# Side-chain changes in a nanobody modelled against a DUF2442 protein

The target is a DUF2442 domain-containing protein from Chloroflexota, possibly a single domain of it.

Target sequence: MNWYPIPYPASAYTFPSEALIHKVRFDDQYIHLDLTDGRILSIPLSWIPTLHNAAPAERQQFTISRDRKALIWDPDVCSINDELFIDDYLCNRAR

The site combines a helical patch (Pro56, Ala57, Glu58, Gln60), a strand (His22, Lys23, Val24) and loop residues, including Ala55 and Gln61 to Ile64. The binder is a nanobody, numbered sequentially rather than by an antibody scheme.

Starting nanobody: EVQLVESGGGLVQPGGSLRLSCTTSTSISSLHLMGWYRQAPGKQRELVASIFNSGSTSYADSMKGRFTISRDNARNTVFLEMNNLTTEDTAVYYCNALRKDEYGQGKNYWGQGTQVTVSS

All structures and binding effects here are computed, not measured. Each round makes swaps in the baseline, the best design so far.

## Contacts around the target's helical patch

Round 1 tests S58D/K100L. Binder Ser58, in CDR2, has no steady contact, while Lys100, in CDR3, hydrogen-bonds to target Gln60 and its backbone. The variant is predicted to hold the target more firmly and becomes the baseline. Asp58 grazes target Ala55 and Pro56, and Leu100 lies against Gln60. Nonpolar contact may suit this spot better than a charged amine, though neither swap is isolated.

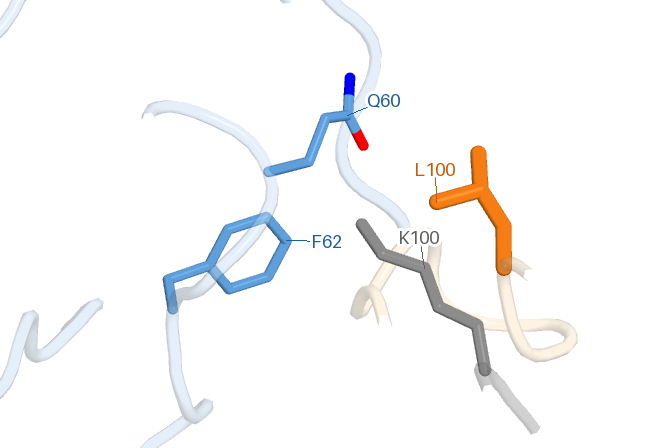
K100L beside target Gln60 and Phe62, with the old side chain gray, the new one orange and target residues blue. These views use one predicted model apiece and draw its polar contacts as dashes; the text goes by what most predictions agree on, which may be fewer bonds.

Round 2 applies L100Q/Q105T. Leu100 rests on target Gln60, and Gln105 contacts target Phe62 and Ile64, bonding to the latter's backbone. The binder is expected to bind less avidly. Gln100 gains a hydrogen bond to Gln60, but the shorter Thr105 only brushes its partners and loses the backbone bond, possibly the greater cost.

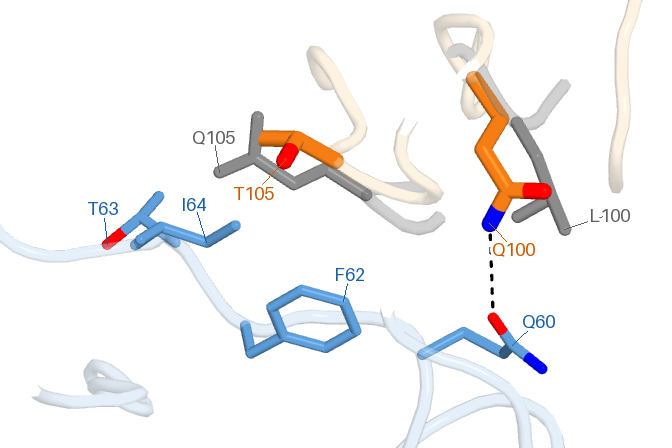
L100Q/Q105T with target Gln60, Phe62 and Ile64.

Round 3 brings L33A/D58N. Leu33, in CDR1, touches target Ala57, and Asp58 skims target Ala55 and Pro56. The substitution is roughly neutral for predicted affinity, so the baseline stays. Asn58 sits much as Asp58 did. Ala33 loses its contact, but binder Leu98 now reaches Ala57 and may compensate.

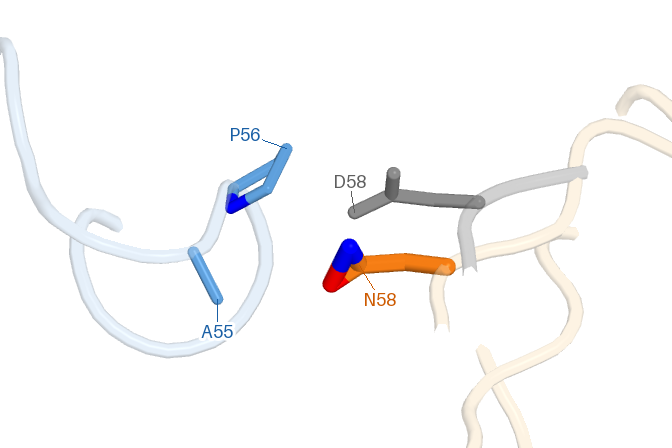
D58N next to target Ala55 and Pro56.

Round 4 makes L98F/E102A in CDR3, where Leu98 lies against target Gln60 and Gln61 and Glu102 just reaches target Lys23. Predicted binding strength is far lower than for the baseline. The binder can no longer be placed reliably. A ring may crowd position 98, or the charge near Lys23 may matter.

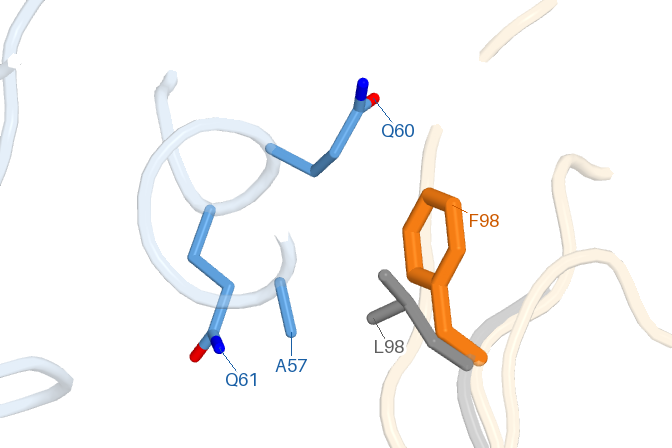
L98F laid onto the earlier design's pose, near target Ala57, Gln60 and Gln61.

Round 5 introduces H32Y/D58M. His32, in CDR1, leans on target Gln60, and Asp58 has only its glancing contacts. Given these swaps, the model expects improved binding, and both are carried forward. Tyr32 adds a hydrogen bond to Gln60, and Met58 settles against target Pro56, whose nonpolar ring plausibly prefers it to a carboxylate. The gain comes despite binder Gln105 losing its backbone bond.

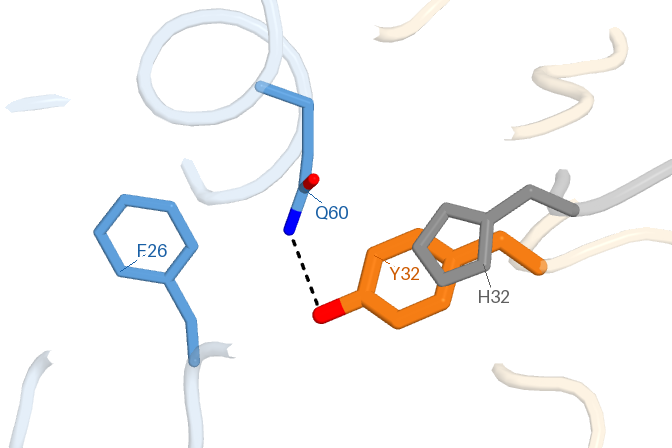
H32Y with target Phe26 and Gln60.

## CDR3 between the target's helix and strand

Round 6 tests L100V/Q105T, where Leu100 contacts target Gln60 and Gln105 contacts target Phe62. The binder is predicted to hold the target less firmly. Thr105 keeps the Phe62 contact, but Val100 scarcely reaches Gln60, and binder Tyr103 leaves target Ile64. Shorter side chains probably fill the interface less well.

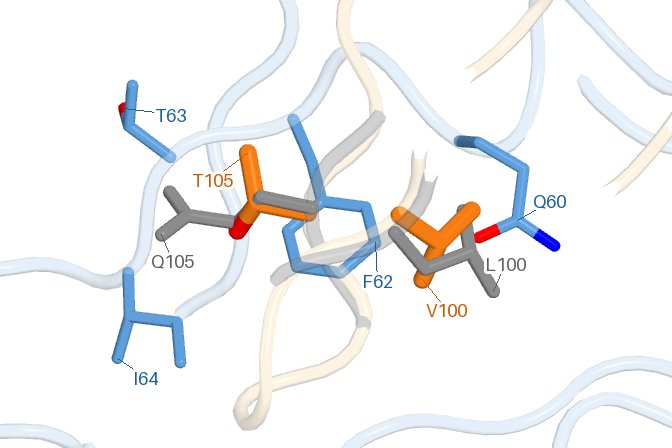
L100V/Q105T near target Gln60, Phe62 and Ile64.

Round 7 pairs L100F/G106A. Both residues meet target Gln60, Leu100 with its side chain and Gly106 through a hydrogen bond between backbones. The variant is expected to bind far less avidly. No dependable binding geometry emerges, so no contacts explain the loss, although both swaps add bulk beside Gln60.

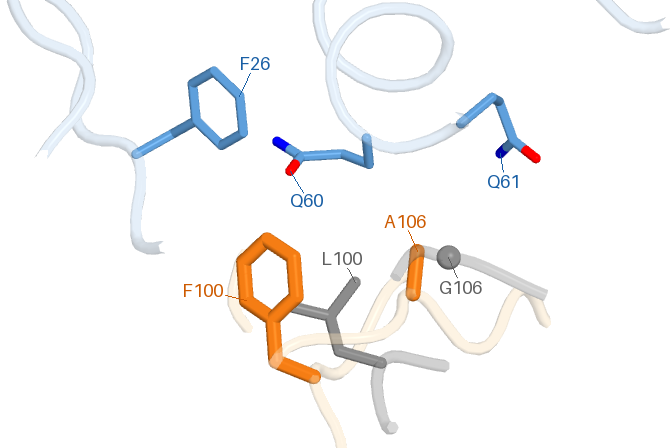
L100F/G106A with target Phe26, Gln60 and Gln61.

Round 8 applies L100S/Y103L. Leu100 touches target Gln60, while Tyr103 contacts target His22 and Ile64 and pairs its backbone with target Val24. The substitution reduces predicted affinity. Ser100 hydrogen-bonds to Gln60, but binder Tyr32 stops doing so. Leu103 keeps the Val24 and Ile64 contacts yet loses His22, which may need a ring against it.

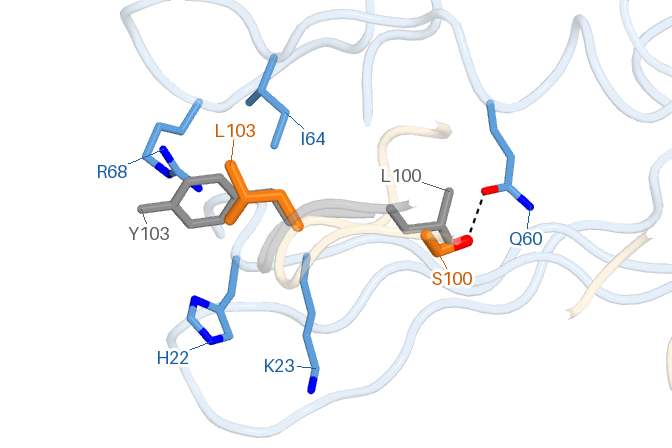
L100S/Y103L among target His22, Gln60 and Ile64.

Round 9 makes Y103F/G106A, altering the ring beside target His22 and Ile64 and the glycine bonded to the backbone of target Gln60. Computed binding strength is higher than for the baseline, which this variant replaces. Phe103 keeps His22 and target Val24 but gives up Ile64, and Ala106 trades its backbone bond for nonpolar contact with Gln60. Hydrogen bonds form from binder Tyr37 to target Glu58, Gly104 to target Gln60, and Gln105 to the target Ile64 backbone, suggesting a better-seated loop. Ala106 is thus tolerated here, which casts suspicion on Phe100 in round 7.

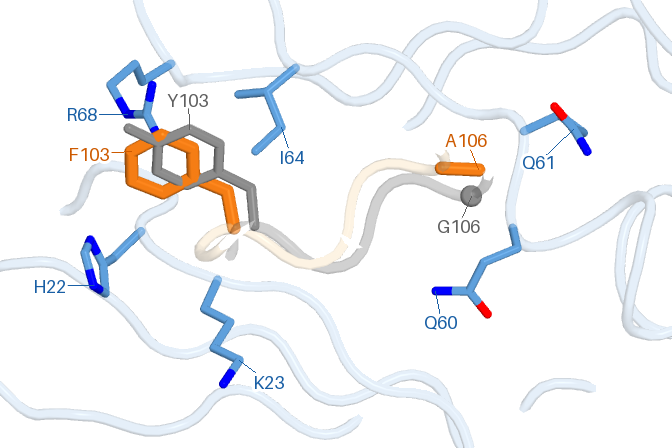
Y103F/G106A with target His22, Gln60, Gln61 and Ile64.

Round 10 tries L100K/F103Y, restoring two starting residues in place of the leucine on target Gln60 and the phenylalanine on target His22. The model expects greatly diminished binding and finds no convincing arrangement. Both residues were accommodated at the start, so their effect apparently depends on their surroundings.

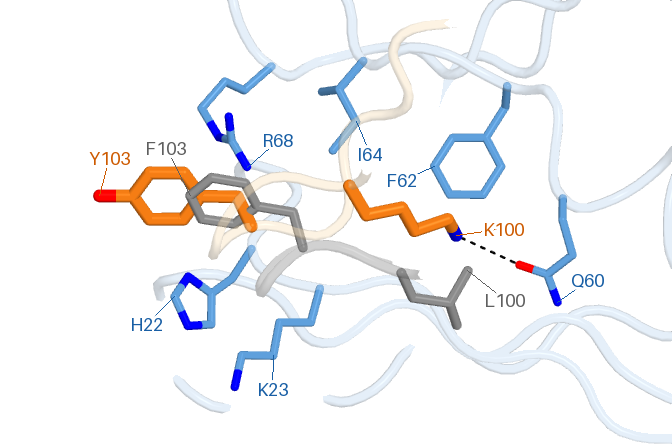
L100K/F103Y near target His22, Gln60 and Ile64.

Round 11 introduces E102L/G104S. Glu102 lightly touches target Lys23, and the Gly104 backbone bonds to target Gln60. The binder is predicted to hold the target far less firmly, and its placement becomes uncertain. The loop may need glycine's conformational freedom, though the lost charge could also contribute.

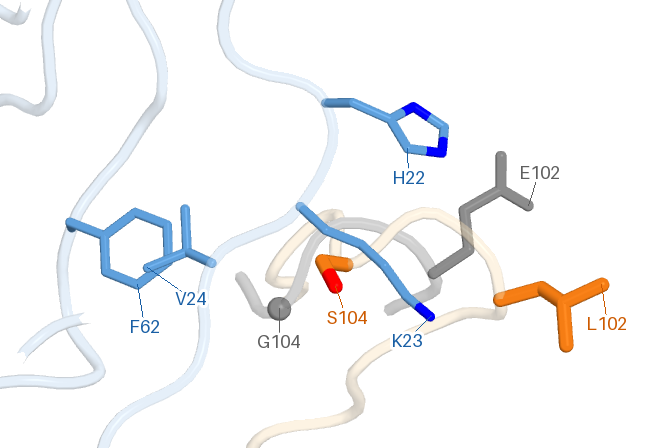
E102L/G104S beside target His22, Lys23, Val24 and Phe62.

## CDR1, CDR2 and CDR3 across the site

Round 12 tests L33E/L100T, replacing leucines that rest on target Ala57 and Gln60, respectively. Binding is expected to be far less avid. The complex has no well-defined orientation. A carboxylate beside nonpolar Ala57 is plausibly costly, and threonine may be too short at position 100.

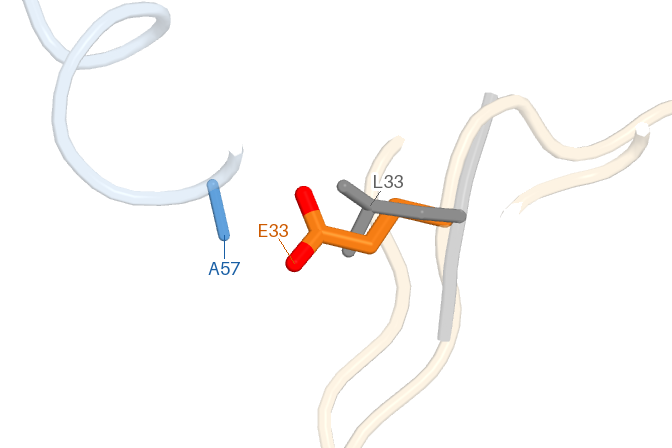
L33E laid onto the earlier design's pose, beside target Ala57.

Round 13 applies F52Y/F103S. Phe52, in CDR2, lies against target Pro56, and Phe103 against target His22. The substitution sharply reduces predicted affinity. Tyr52 keeps its contact, while Ser103 retains the pairing with target Val24 and bonds to the His22 backbone. Losing the ring at 103 is the likelier cause, with a hydrogen bond apparently a poor replacement.

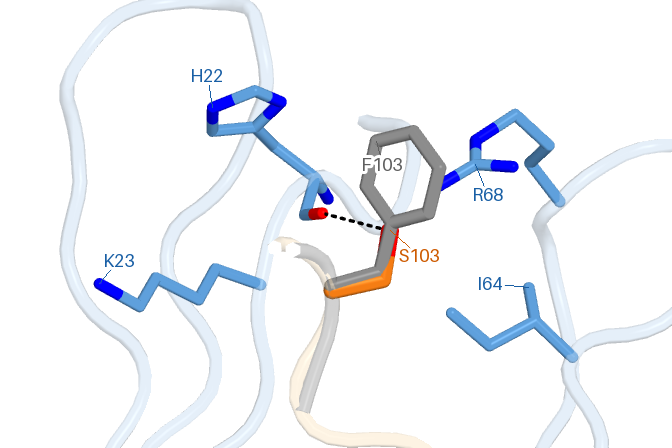
F103S with target His22, Lys23, Ile64 and Arg68.

Round 14 makes L100I/G104Q, changing two residues that meet target Gln60, by side chain and backbone respectively. Modelled binding strength falls far below the baseline's, and no reliable pose remains. As in round 11, a side chain at 104 may distort the loop, although isoleucine's branching could also interfere.

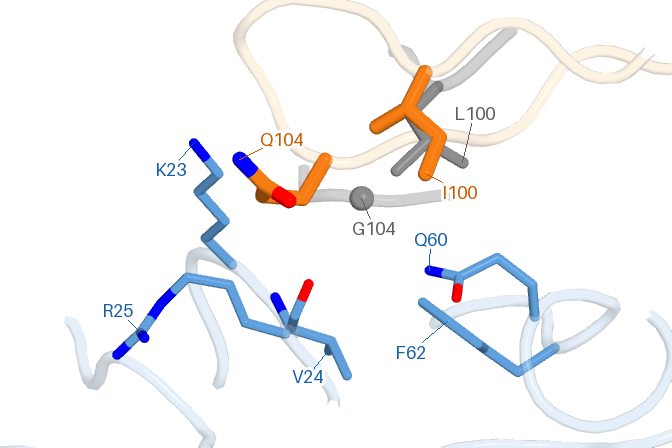
L100I/G104Q laid onto the earlier design's pose, near target Lys23, Val24, Gln60 and Phe62.

Round 15 combines L100S/E102Q, at the contact with target Gln60 and the faint one with target Lys23. The model expects much poorer binding and cannot settle on a complex. Ser100 allowed a defined pose in round 8, on an earlier baseline, so Glu102 may matter more than its slight contact suggests.

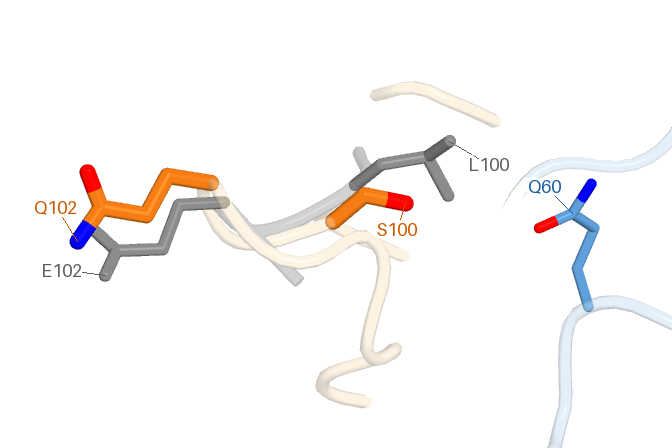
L100S/E102Q beside target Gln60.

Round 16 tests Y32H/S50G. Tyr32 both touches and hydrogen-bonds to target Gln60, while Ser50, in CDR2, grazes target Ala57. The predicted hold on the target is far weaker. His32 only skims Gln60, and Gly50 has no steady contact. Together with round 5, this suggests that tyrosine's longer reach is valuable.

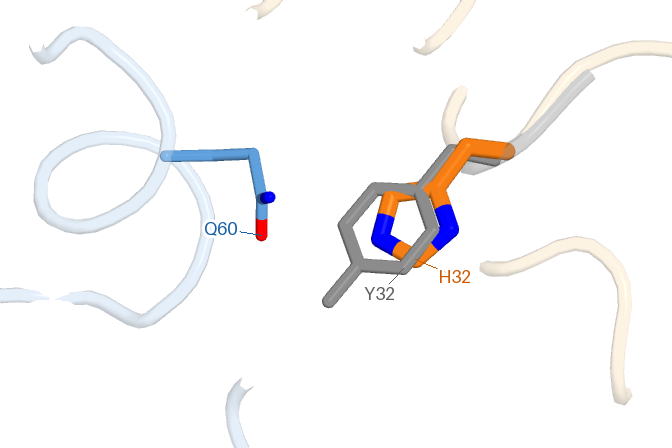
Y32H next to target Gln60.

Round 17 applies L98S/A106Y to two side chains resting against target Gln60. The variant is expected to bind much less avidly, with no trustworthy placement. Serine may leave a gap, while tyrosine may overfill a space that accepts glycine or alanine.

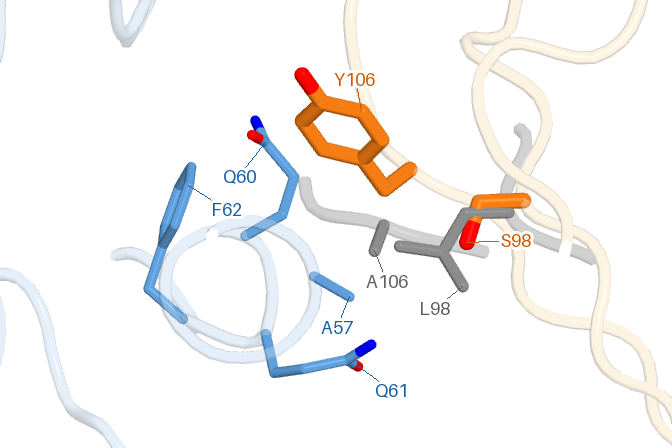
L98S/A106Y laid onto the earlier design's pose, near target Ala57, Gln60, Gln61 and Phe62.

Round 18 brings L98H/F103Y, where Leu98 contacts target Gln60 and Phe103 contacts target His22. The substitution greatly reduces predicted affinity. Tyr103 keeps the same contacts, and His98 touches target Ala57 and hydrogen-bonds to target Gln61. However, positions 98, 100 and 104 all lose Gln60, so histidine may be displacing the loop.

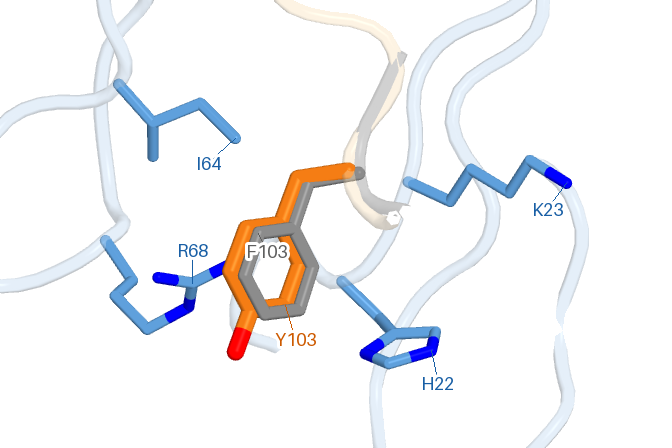
F103Y with target His22, Lys23, Ile64 and Arg68.

Round 19 makes L33M/M58F. Leu33 touches target Ala57, and Met58 touches target Pro56. Predicted binding strength is higher than for the baseline, and both swaps are kept. Met33 spans Pro56 and Ala57, while Phe58 covers target Ala55 and Pro56. Binder Tyr37, Leu47 and Leu98 also gain contacts with target Glu58, Ala55 and Ala57, respectively. Fuller coverage of this largely nonpolar patch is the likely benefit.

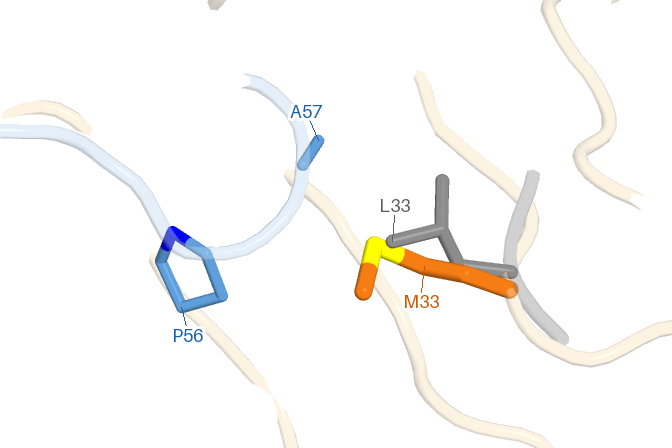
L33M beside target Pro56 and Ala57.

## The interface as a whole

The round 19 design is the best overall, carrying H32Y/L33M/S58F/K100L/Y103F/G106A. Its interface is modelled with confidence, and its predicted binding is far stronger than the starting nanobody's.

Final nanobody: EVQLVESGGGLVQPGGSLRLSCTTSTSISSLYMMGWYRQAPGKQRELVASIFNSGSTFYADSMKGRFTISRDNARNTVFLEMNNLTTEDTAVYYCNALRLDEFGQAKNYWGQGTQVTVSS

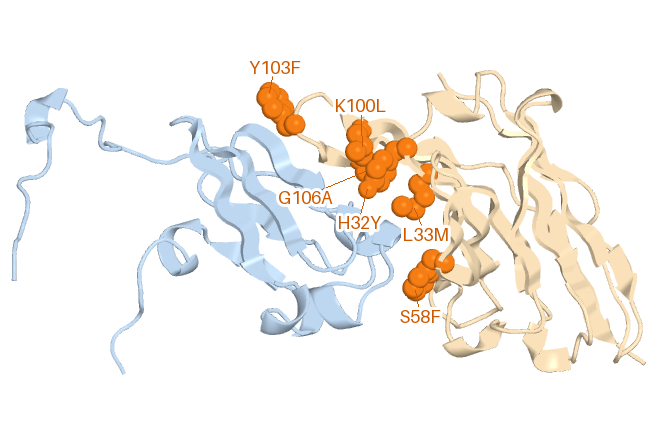
The final complex, with the target pale blue, the binder pale orange and side chains that differ from the start as orange spheres.

Because swaps came in pairs, preferences at single positions are inferences. The predictions favor surrounding target Gln60 with binder Tyr32, Leu100, a small residue at 106 and the backbone of Gly104. On target Ala55 to Ala57, they favor nonpolar side chains: Met33, Phe52, Phe58 and Leu98. At the target strand, they favor an aromatic ring at binder position 103, preferably phenylalanine, against His22, with its backbone paired to Val24. Binder Tyr37, Gln105 and Asn108 supply hydrogen bonds to target Glu58, the Ile64 backbone and Gln61, respectively.

The predictions disfavor variants that replace binder Leu98, Leu100, Glu102 or Gly104, shorten Gln105, or put a charge at 33 or a large ring at 106. They also argue against giving up a well-fitted nonpolar side chain at this site merely to gain a hydrogen bond.